A nanobody on a cupin domain, one swap at a time

Begin with a tryptophan. On the patch of target surface we care about there is only one, a broad, flat, greasy side chain on a strand, with charged and polar loops close by. What should a binder put against a surface like that, and what should it put on the loops around it?

The target is a cupin type-2 domain-containing protein from Gammaproteobacteria; cupins are known for their compact beta-barrel fold. The binder is a nanobody, a single antibody domain that usually grips its target with three loops, CDR1, CDR2 and CDR3. Nothing here is measured: the structures are computed, and each change in binding reflects how a structure prediction model scores that variant's interface.

The target's sequence: MIKTRIIETAIDENGNSYIFLDKEQTGWDLPGHTITDLFFSEQCPPDMLATNHEMEDKNFNLKPNQLRFFRSDIFPTKPVYDKLPSDEKPKDFKTLFYHSTTTVDYVMVTRGEIVMIVADKKVTLKAGDVVIQRGAAHAWHNYTNEVATIMGVMIGVELPKQFKRIDTVQPD

The binder we start from: EVQLVESGGGLVQTGDSLRLSCAASGSALSFYANAWFRQAPGKQRELVARVNLIGSIDYADFAKVRFTISRDTAKQTVYLQMSSLRPEDTAVYYCAVQRDGTNYWGQGTQVTVSS

Modelled complex:
């Protein structure tokens, strides 16, 4: 079970600095990875004096101007794929976990090595590398034997007309 | 092959709550998008709610406040919690999964809301 220590600082009504909270946040598991929610804001810019930054729900799609700070721990992809029965496997391994979100994302790899798939391109990333996602559909694959970690901020935006929701059930 | 079986429909009164369940075969819920759709008599099938494998959820406007999609991947079950039901929610409710660009549908479960 992934756990993250979160310290949040603030100012009081007189402008004096203090530690608002110091807590351990437990991640929630998905197939092939664990998401830890670190900070949520209903608005951008965030309200400096707000004291409730609990995530509204577990939804990665954000309304315009909502902001989420998150951690994702990505497990080795091959074992996850191999556990699928053959008639349930995606035809193209590259499409496993391929998705888009209604956000602009600012992401850093903080641990290990990960491969980002965008269309037919693969980009290998190591700790310290940065990705800025401007609505591109993508997948994160881990071809190592160790957990990789990404951390990032997602900001909900007004969607341009060409934005495509993928990895979702469409109307017939 | 993906097999989906809906349950939990029935006749209820205005203002009631109802939880629909969709049991999925194998590992379908773990790796593919899941959705609830509904079809009222004489109308086209319309989206109610959908969720992808990373937990991104879309709701139809009529469902945003009153309905909640969720899933339990250990049980391979997706749920639709419906509250404050109205006669206009009367429809056959369908569970769906998308796999490799193809939608797979359950048989549907009837929800009837009387005044």

Residues are counted straight along each chain, not by an antibody numbering scheme. The tryptophan is the target's W28, with L30 and H33 on strands nearby. Around them lie the loop from D57 to N61, an acidic and basic stretch from L84 to K91, a run from L96 to T101, and a tail from R165 to D172. The starting binder has no dependable predicted pose, so at first we can reason about chemistry but not read off contacts.

Would you expect Y to R at position 32, in the binder's CDR1, to destabilise the complex? Yes, the complex is likely destabilised, and the starting binder remains the running best. The swap replaces an aromatic ring that carries a hydroxyl with a long, positively charged chain. Neither version has a trustworthy pose, so no contact explains the drop. Notice that the target has acids at D87 and E88, yet adding a positive charge to the binder brings no predicted gain.

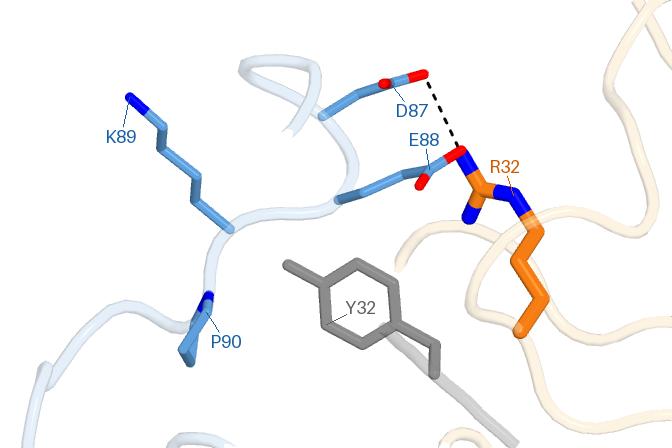
Y32R in the binder, with the old side chain in gray, the new one in orange and the target's D87, E88, K89 and P90 in blue. These views use one predicted model apiece and draw its polar contacts as dashes; the text counts only contacts that most of the models share.

Weaker or stronger: the binder with D to F at position 58, in CDR2? Weaker, by prediction, so D58 stays. An acid gives way to a large, uncharged aromatic ring. Without a reliable pose before or after, we can only infer that the lost negative charge may matter, since the target offers a positive one at R165.

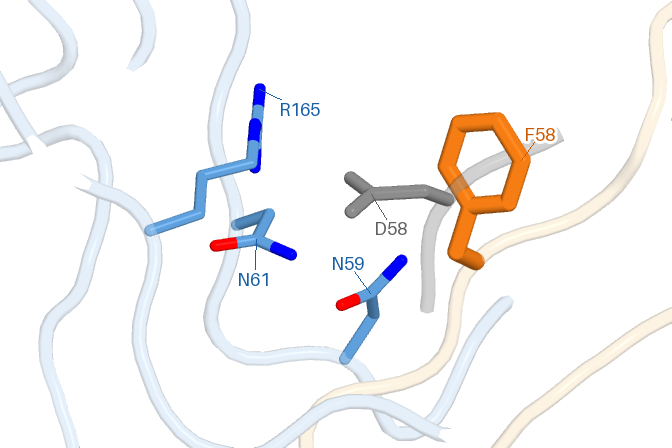
D58F in the binder, shown with the target's N59, N61 and R165.

What consequence do two swaps together have, F to Y at position 31 in CDR1 and R to N at position 99 in CDR3? Binding is predicted to become weaker, and neither is carried forward. The first adds only a hydroxyl to an aromatic ring; the second removes a positive charge and shortens the side chain. It is tempting to blame the second, but this mutant can't separate them, and there is no firm pose to consult.

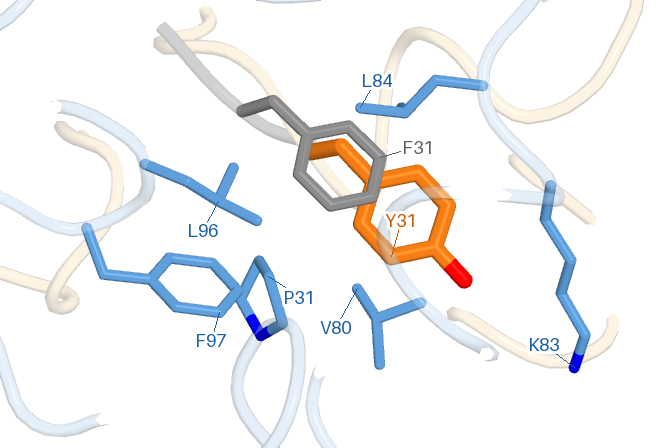
The F31Y part of the double mutant, with the target's P31, V80, K83, L84, L96 and F97.

Now take position 31 alone, and go from F to R. Does that destabilise the complex? Yes, it likely does, and F31 is kept. A greasy ring becomes a charged chain. The target has several greasy residues in this region, L84 and L96 among them, so a plausible inference is that a charge is poorly suited here. The poses are too uncertain to show it directly.

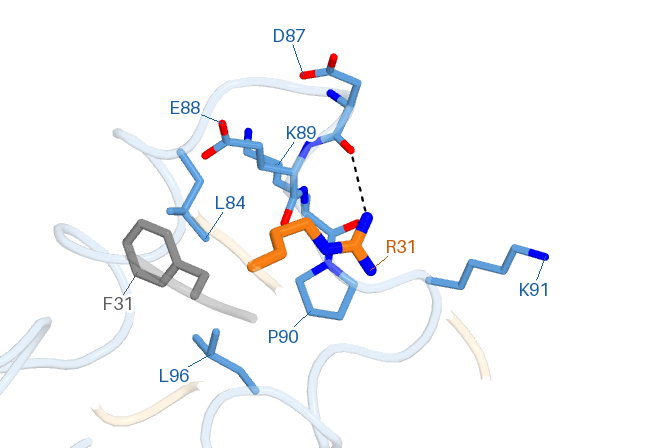
F31R in the binder, with the target's L84, D87, E88, K89, P90, K91 and L96.

Weaker or stronger: the binder with N to K at position 52, in CDR2? Weaker, the model suggests, and the running best is still the starting binder. A compact, neutral amide becomes a long, positively charged chain. With acids on the target, you might have hoped for an attraction. None shows up in the prediction, and with no settled pose the reason stays open.

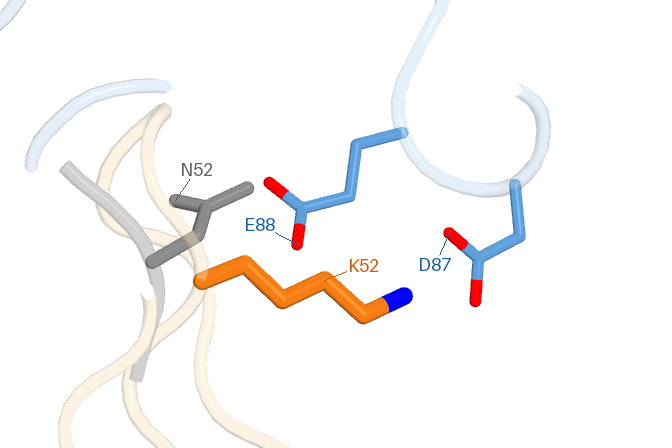
N52K, with the old binder laid onto the new pose and the target's D87 and E88 drawn.

What does I to V at position 57, also in CDR2, do to binding? Nothing much: predicted binding is about unchanged, and the running best keeps its isoleucine. Both side chains are branched and greasy, and valine is just one carbon smaller. So small a change in character fits so small a change in outcome, though again no reliable contacts back that up.

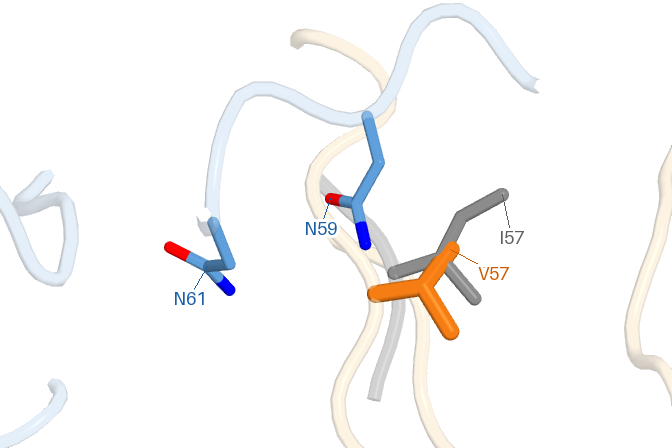
I57V in the binder, beside the target's N59 and N61.

One step along CDR2 sits a serine. Would S to K at position 56 destabilise the complex? Yes, that is the likely result, and S56 stays. A tiny polar side chain is exchanged for a long, charged one. The extra bulk or the charge could be unwelcome, but neither pose is sound enough to say which.

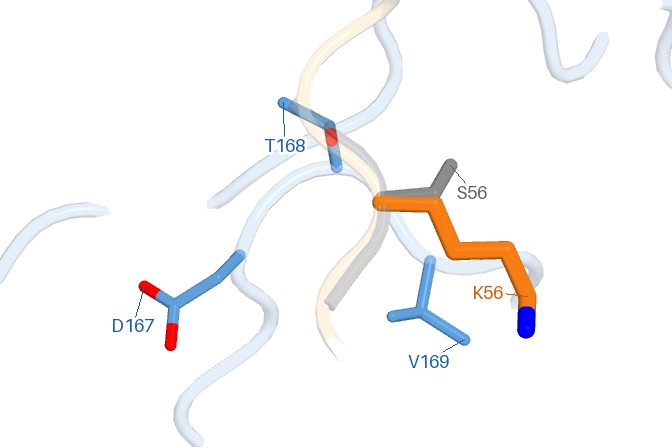
S56K, with the old binder laid onto the new pose and the target's D167, T168 and V169 drawn.

Weaker or stronger: the binder with G to H at position 55, at the next place along CDR2? Stronger, by prediction, and H55 enters the running best. Glycine has no side chain to offer. With histidine there is now a pose worth reading: the ring rests against the target's W28 and K58, while the backbone at 55 hydrogen-bonds with the backbone of F60. A likely reason is that an aromatic ring gives the tryptophan something to lie against.

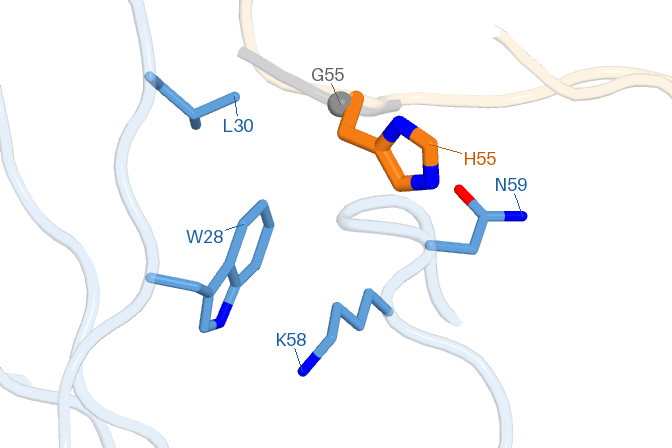
G55H in the binder, with the target's W28, L30, K58 and N59.

With H55 in place, return to position 56. What consequence does S to G have? Binding is predicted to become much weaker, a large drop, and the serine is retained. In the running best S56 hydrogen-bonds to the target's N61. Glycine has no side chain with which to do that, and the confident pose disappears. Losing that bond is a reasonable suspect, though one bond may not account for so large a fall.

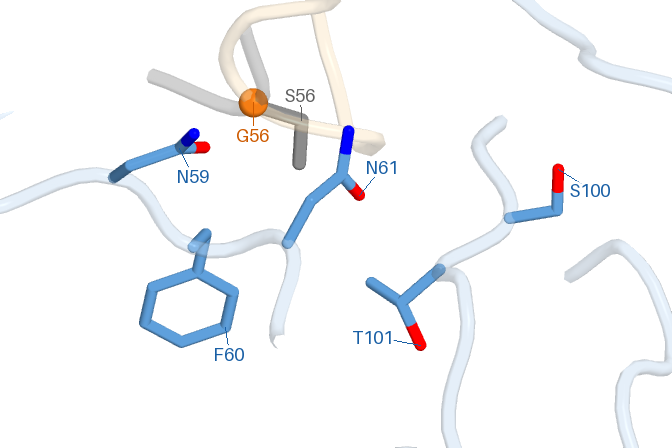
S56G laid onto the earlier binder's pose, with the target's N59, F60, N61, S100 and T101.

Would you expect D to G at position 100, in CDR3, to destabilise the complex? Yes, it likely does, and D100 is kept. The aspartate lies against the target's P90 and K91, and its side chain hydrogen-bonds to the backbone of K91. Glycine keeps no steady contact. The binder's neighbouring R99 picks up a salt bridge with the target's D87, but in the prediction that doesn't make up for the loss.

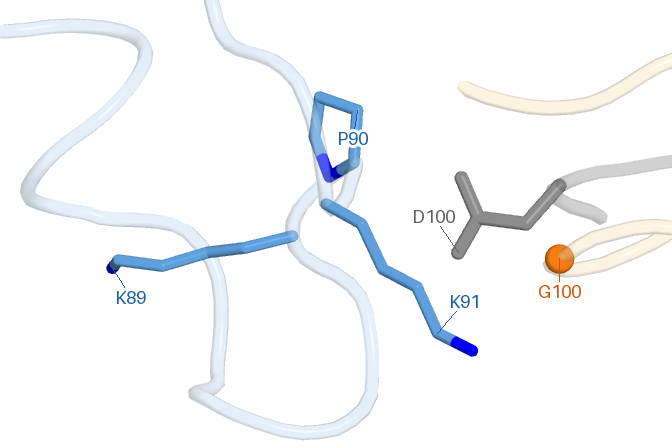
D100G in the binder, with the target's K89, P90 and K91.

Weaker or stronger: the binder with Q to N at position 98, also in CDR3? Neither, as far as the model can tell, so Q98 stays in the running best. Both side chains end in the same neutral amide, and asparagine is simply shorter. Glutamine sits against the target's V169; asparagine touches V169 and T168. Similar chemistry and similar contacts fit a predicted tie.

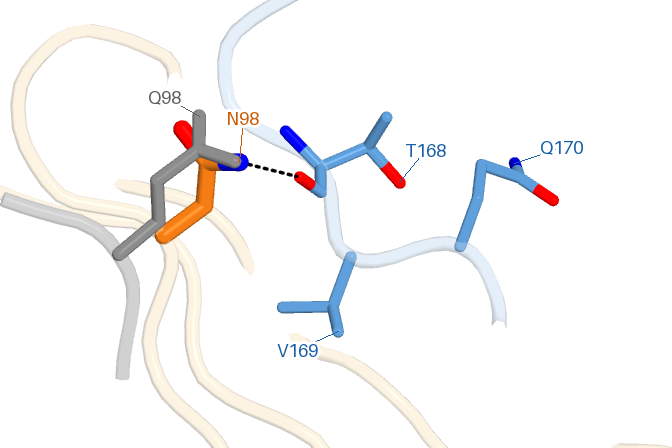
Q98N in the binder, with the target's T168, V169 and Q170.

Position 31 comes round again, this time with F to Y as the only swap. What does it do? Predicted binding is about the same, and F31 remains. The phenylalanine rests on the target's L84; the tyrosine reaches P31, V80 and L84, while the binder's D100 loses its packing on K91. The ring survives the swap, which may be why little changes. This also hints that R99N was the costly half of the earlier pair, though the background differs now.

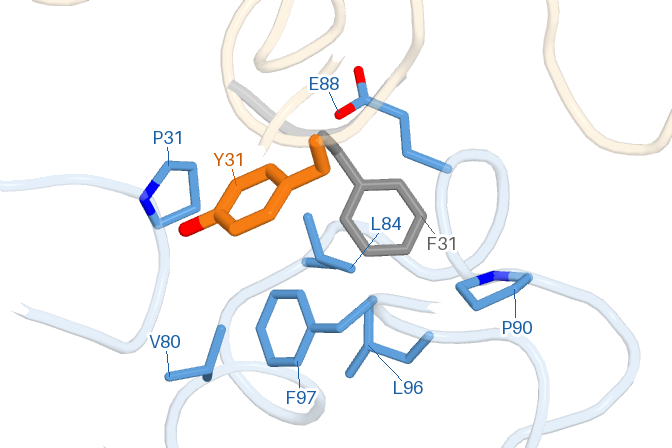
F31Y as a single swap, with the target's P31, V80, L84, E88, P90, L96 and F97.

Would G to L at position 26, at the start of CDR1, destabilise the complex? No, the complex is likely stabilised, and L26 joins H55 in the running best. The glycine only grazes the target's E88, whereas the leucine packs against it. Leucine can't pair with the acid's charge, so the inference is a modest one: a larger side chain covers more of E88.

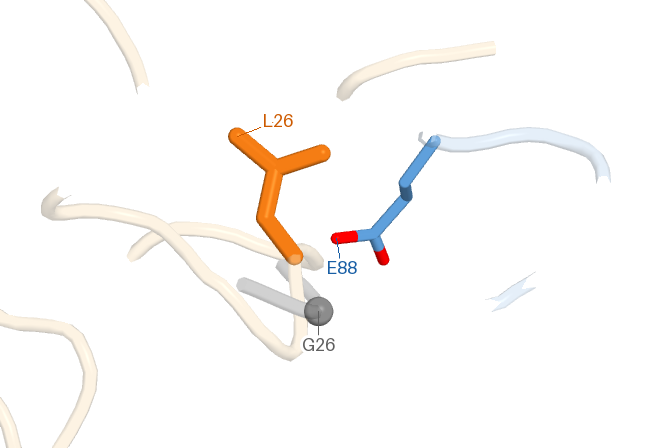
G26L in the binder, beside the target's E88.

Weaker or stronger: the binder with L to F at position 53 and S to G at position 56, both in CDR2? Stronger, the prediction says, and both are carried forward. At 53 the leucine touches the target's F97, while the phenylalanine packs on P31, F97 and H99. At 56 the hydrogen bond to N61 is lost, leaving glycine in only slight contact with N59, F60 and N61. The binder's I54 also comes to rest on L30. The wider aromatic contact may outweigh the lost bond. Still, no mutant here tests L53F alone, so the credit belongs to the pair.

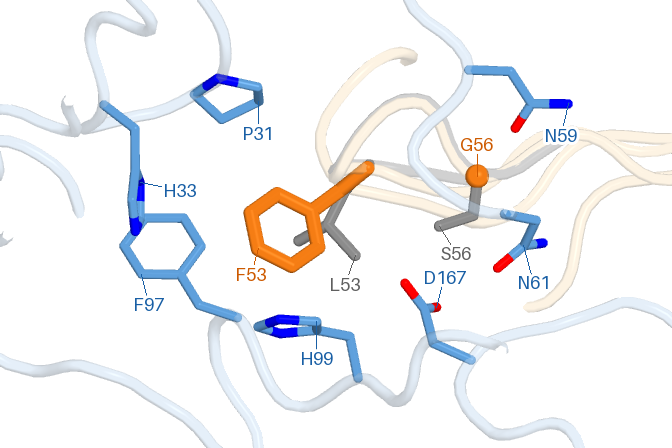
L53F and S56G together, with the target's P31, H33, N59, N61, F97, H99 and D167.

What consequence does H to R at position 55 have, now that the histidine is part of the running best? None to speak of: binding is predicted to be about unchanged, and H55 stays. Both side chains pack on the target's W28 and K58 and hydrogen-bond to the backbone of D57, and the backbone bond with F60 persists. Arginine isn't aromatic, so reach and polarity seem to serve here as well as a ring does.

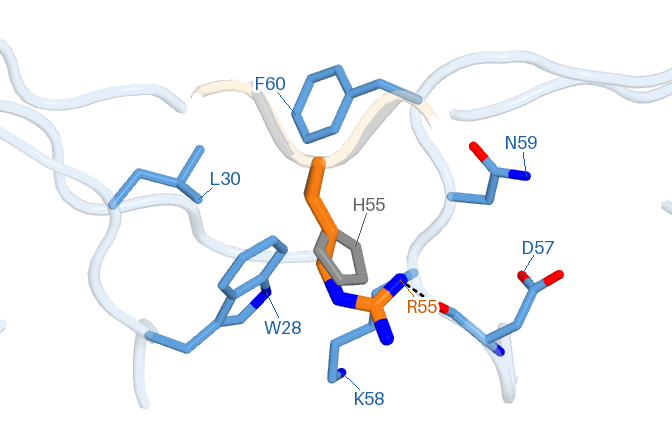
H55R in the binder, with the target's W28, L30, D57, K58, N59 and F60.

Would you expect N to H at position 52 to destabilise the complex? Yes, and by a large margin in the prediction, so N52 is kept. Look only at this residue and you would guess otherwise: asparagine merely packs on the target's D167, while histidine packs there too and hydrogen-bonds to both its side chain and its backbone. Elsewhere the binder's F31 leaves L96, and H55 gives up W28 and the backbone of D57 for H99. I57 and D58 gain hydrogen bonds to K58 and N59. The disturbed neighbours may be part of the cost, but the contacts don't fully explain it.

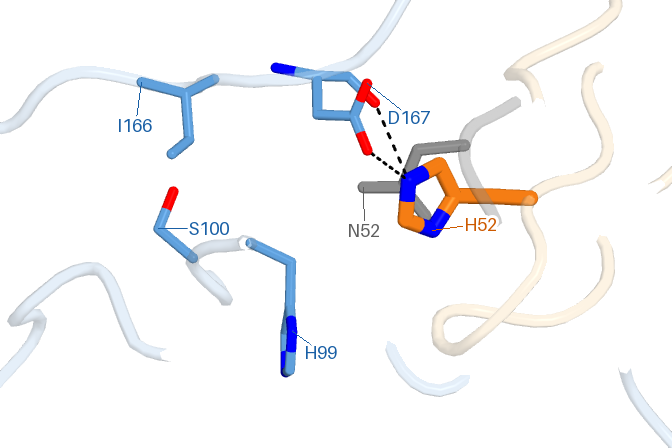
N52H in the binder, with the target's H99, S100, I166 and D167.

Weaker or stronger: the binder with A to P at position 33, in CDR1? Stronger, by prediction, and P33 enters the running best. Alanine and proline both pack on the target's D167 and T168, so the local contacts hardly tell them apart. What changes is nearby: the binder's A28 and R99 both now pack on E88. Those additions fit the gain, but how proline brings them about isn't clear.

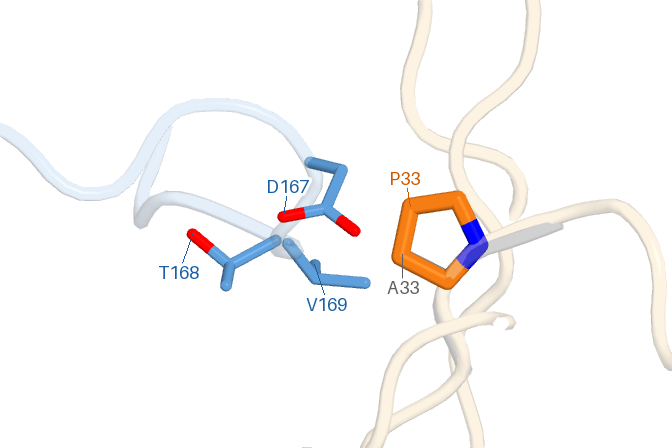
A33P in the binder, with the target's D167, T168 and V169.

That last mutant is the overall best, predicted to bind far better than the starting binder. It carries G26L, A33P, L53F, G55H and S56G, and its pose is a confident one, though whether it binds in reality is unknown.

The final binder: EVQLVESGGGLVQTGDSLRLSCAASLSALSFYPNAWFRQAPGKQRELVARVNFIHGIDYADFAKVRFTISRDTAKQTVYLQMSSLRPEDTAVYYCAVQRDGTNYWGQGTQVTVSS

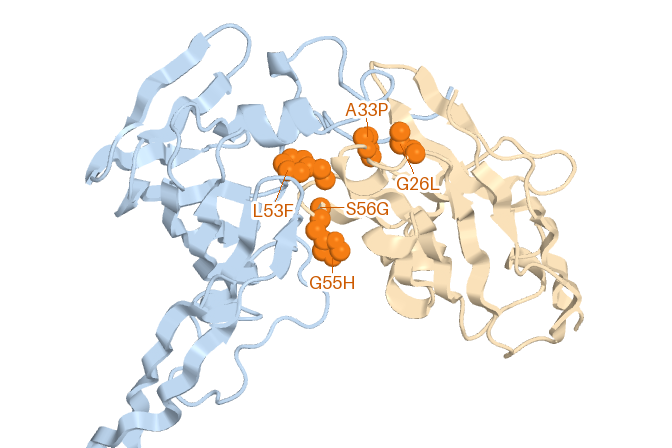
The whole complex, target in pale blue and binder in pale orange, with the side chains that differ from the start as orange spheres.

So what does this target want from a binder? Around W28 and K58, the predictions favor a side chain with reach at position 55; histidine and arginine do about equally well, and both can also bond to the backbone of D57. Next door, the greasy patch of P31, L84, L96 and F97 suits an aromatic ring at 31, where tyrosine matches phenylalanine and arginine does worse. F53 covers P31, H33, F97 and H99 in the final model, but its benefit is known only together with S56G.

At E88, the target's acid is met mostly by CDR1: L26 and A28 pack on it, S27 and A28 bond to it through their backbones, S27 also through its side chain, and Y32 reaches its backbone. That last contact is one reason to keep the tyrosine, since arginine there is predicted to be worse. In CDR3, keep D100 for the backbone of K91; Q98, whose side chain reaches the backbone of T168, can probably become asparagine at little cost.

Along the tail, D58 forms a salt bridge with R165, which fits the poor showing of phenylalanine there. N103 and W105 both hydrogen-bond to D172, though neither was varied. Keep N52 small and neutral: lysine and histidine are both predicted to be worse, even where histidine gains bonds.

What should you avoid? Charge at 31, glycine at 100, and lysine at 56. Glycine at 56 is a special case, predicted to be very costly alone yet acceptable alongside F53, in a binder that already had L26. The broader lesson is to judge a swap by what the whole interface does, because a new bond at one residue doesn't guarantee a better predicted complex.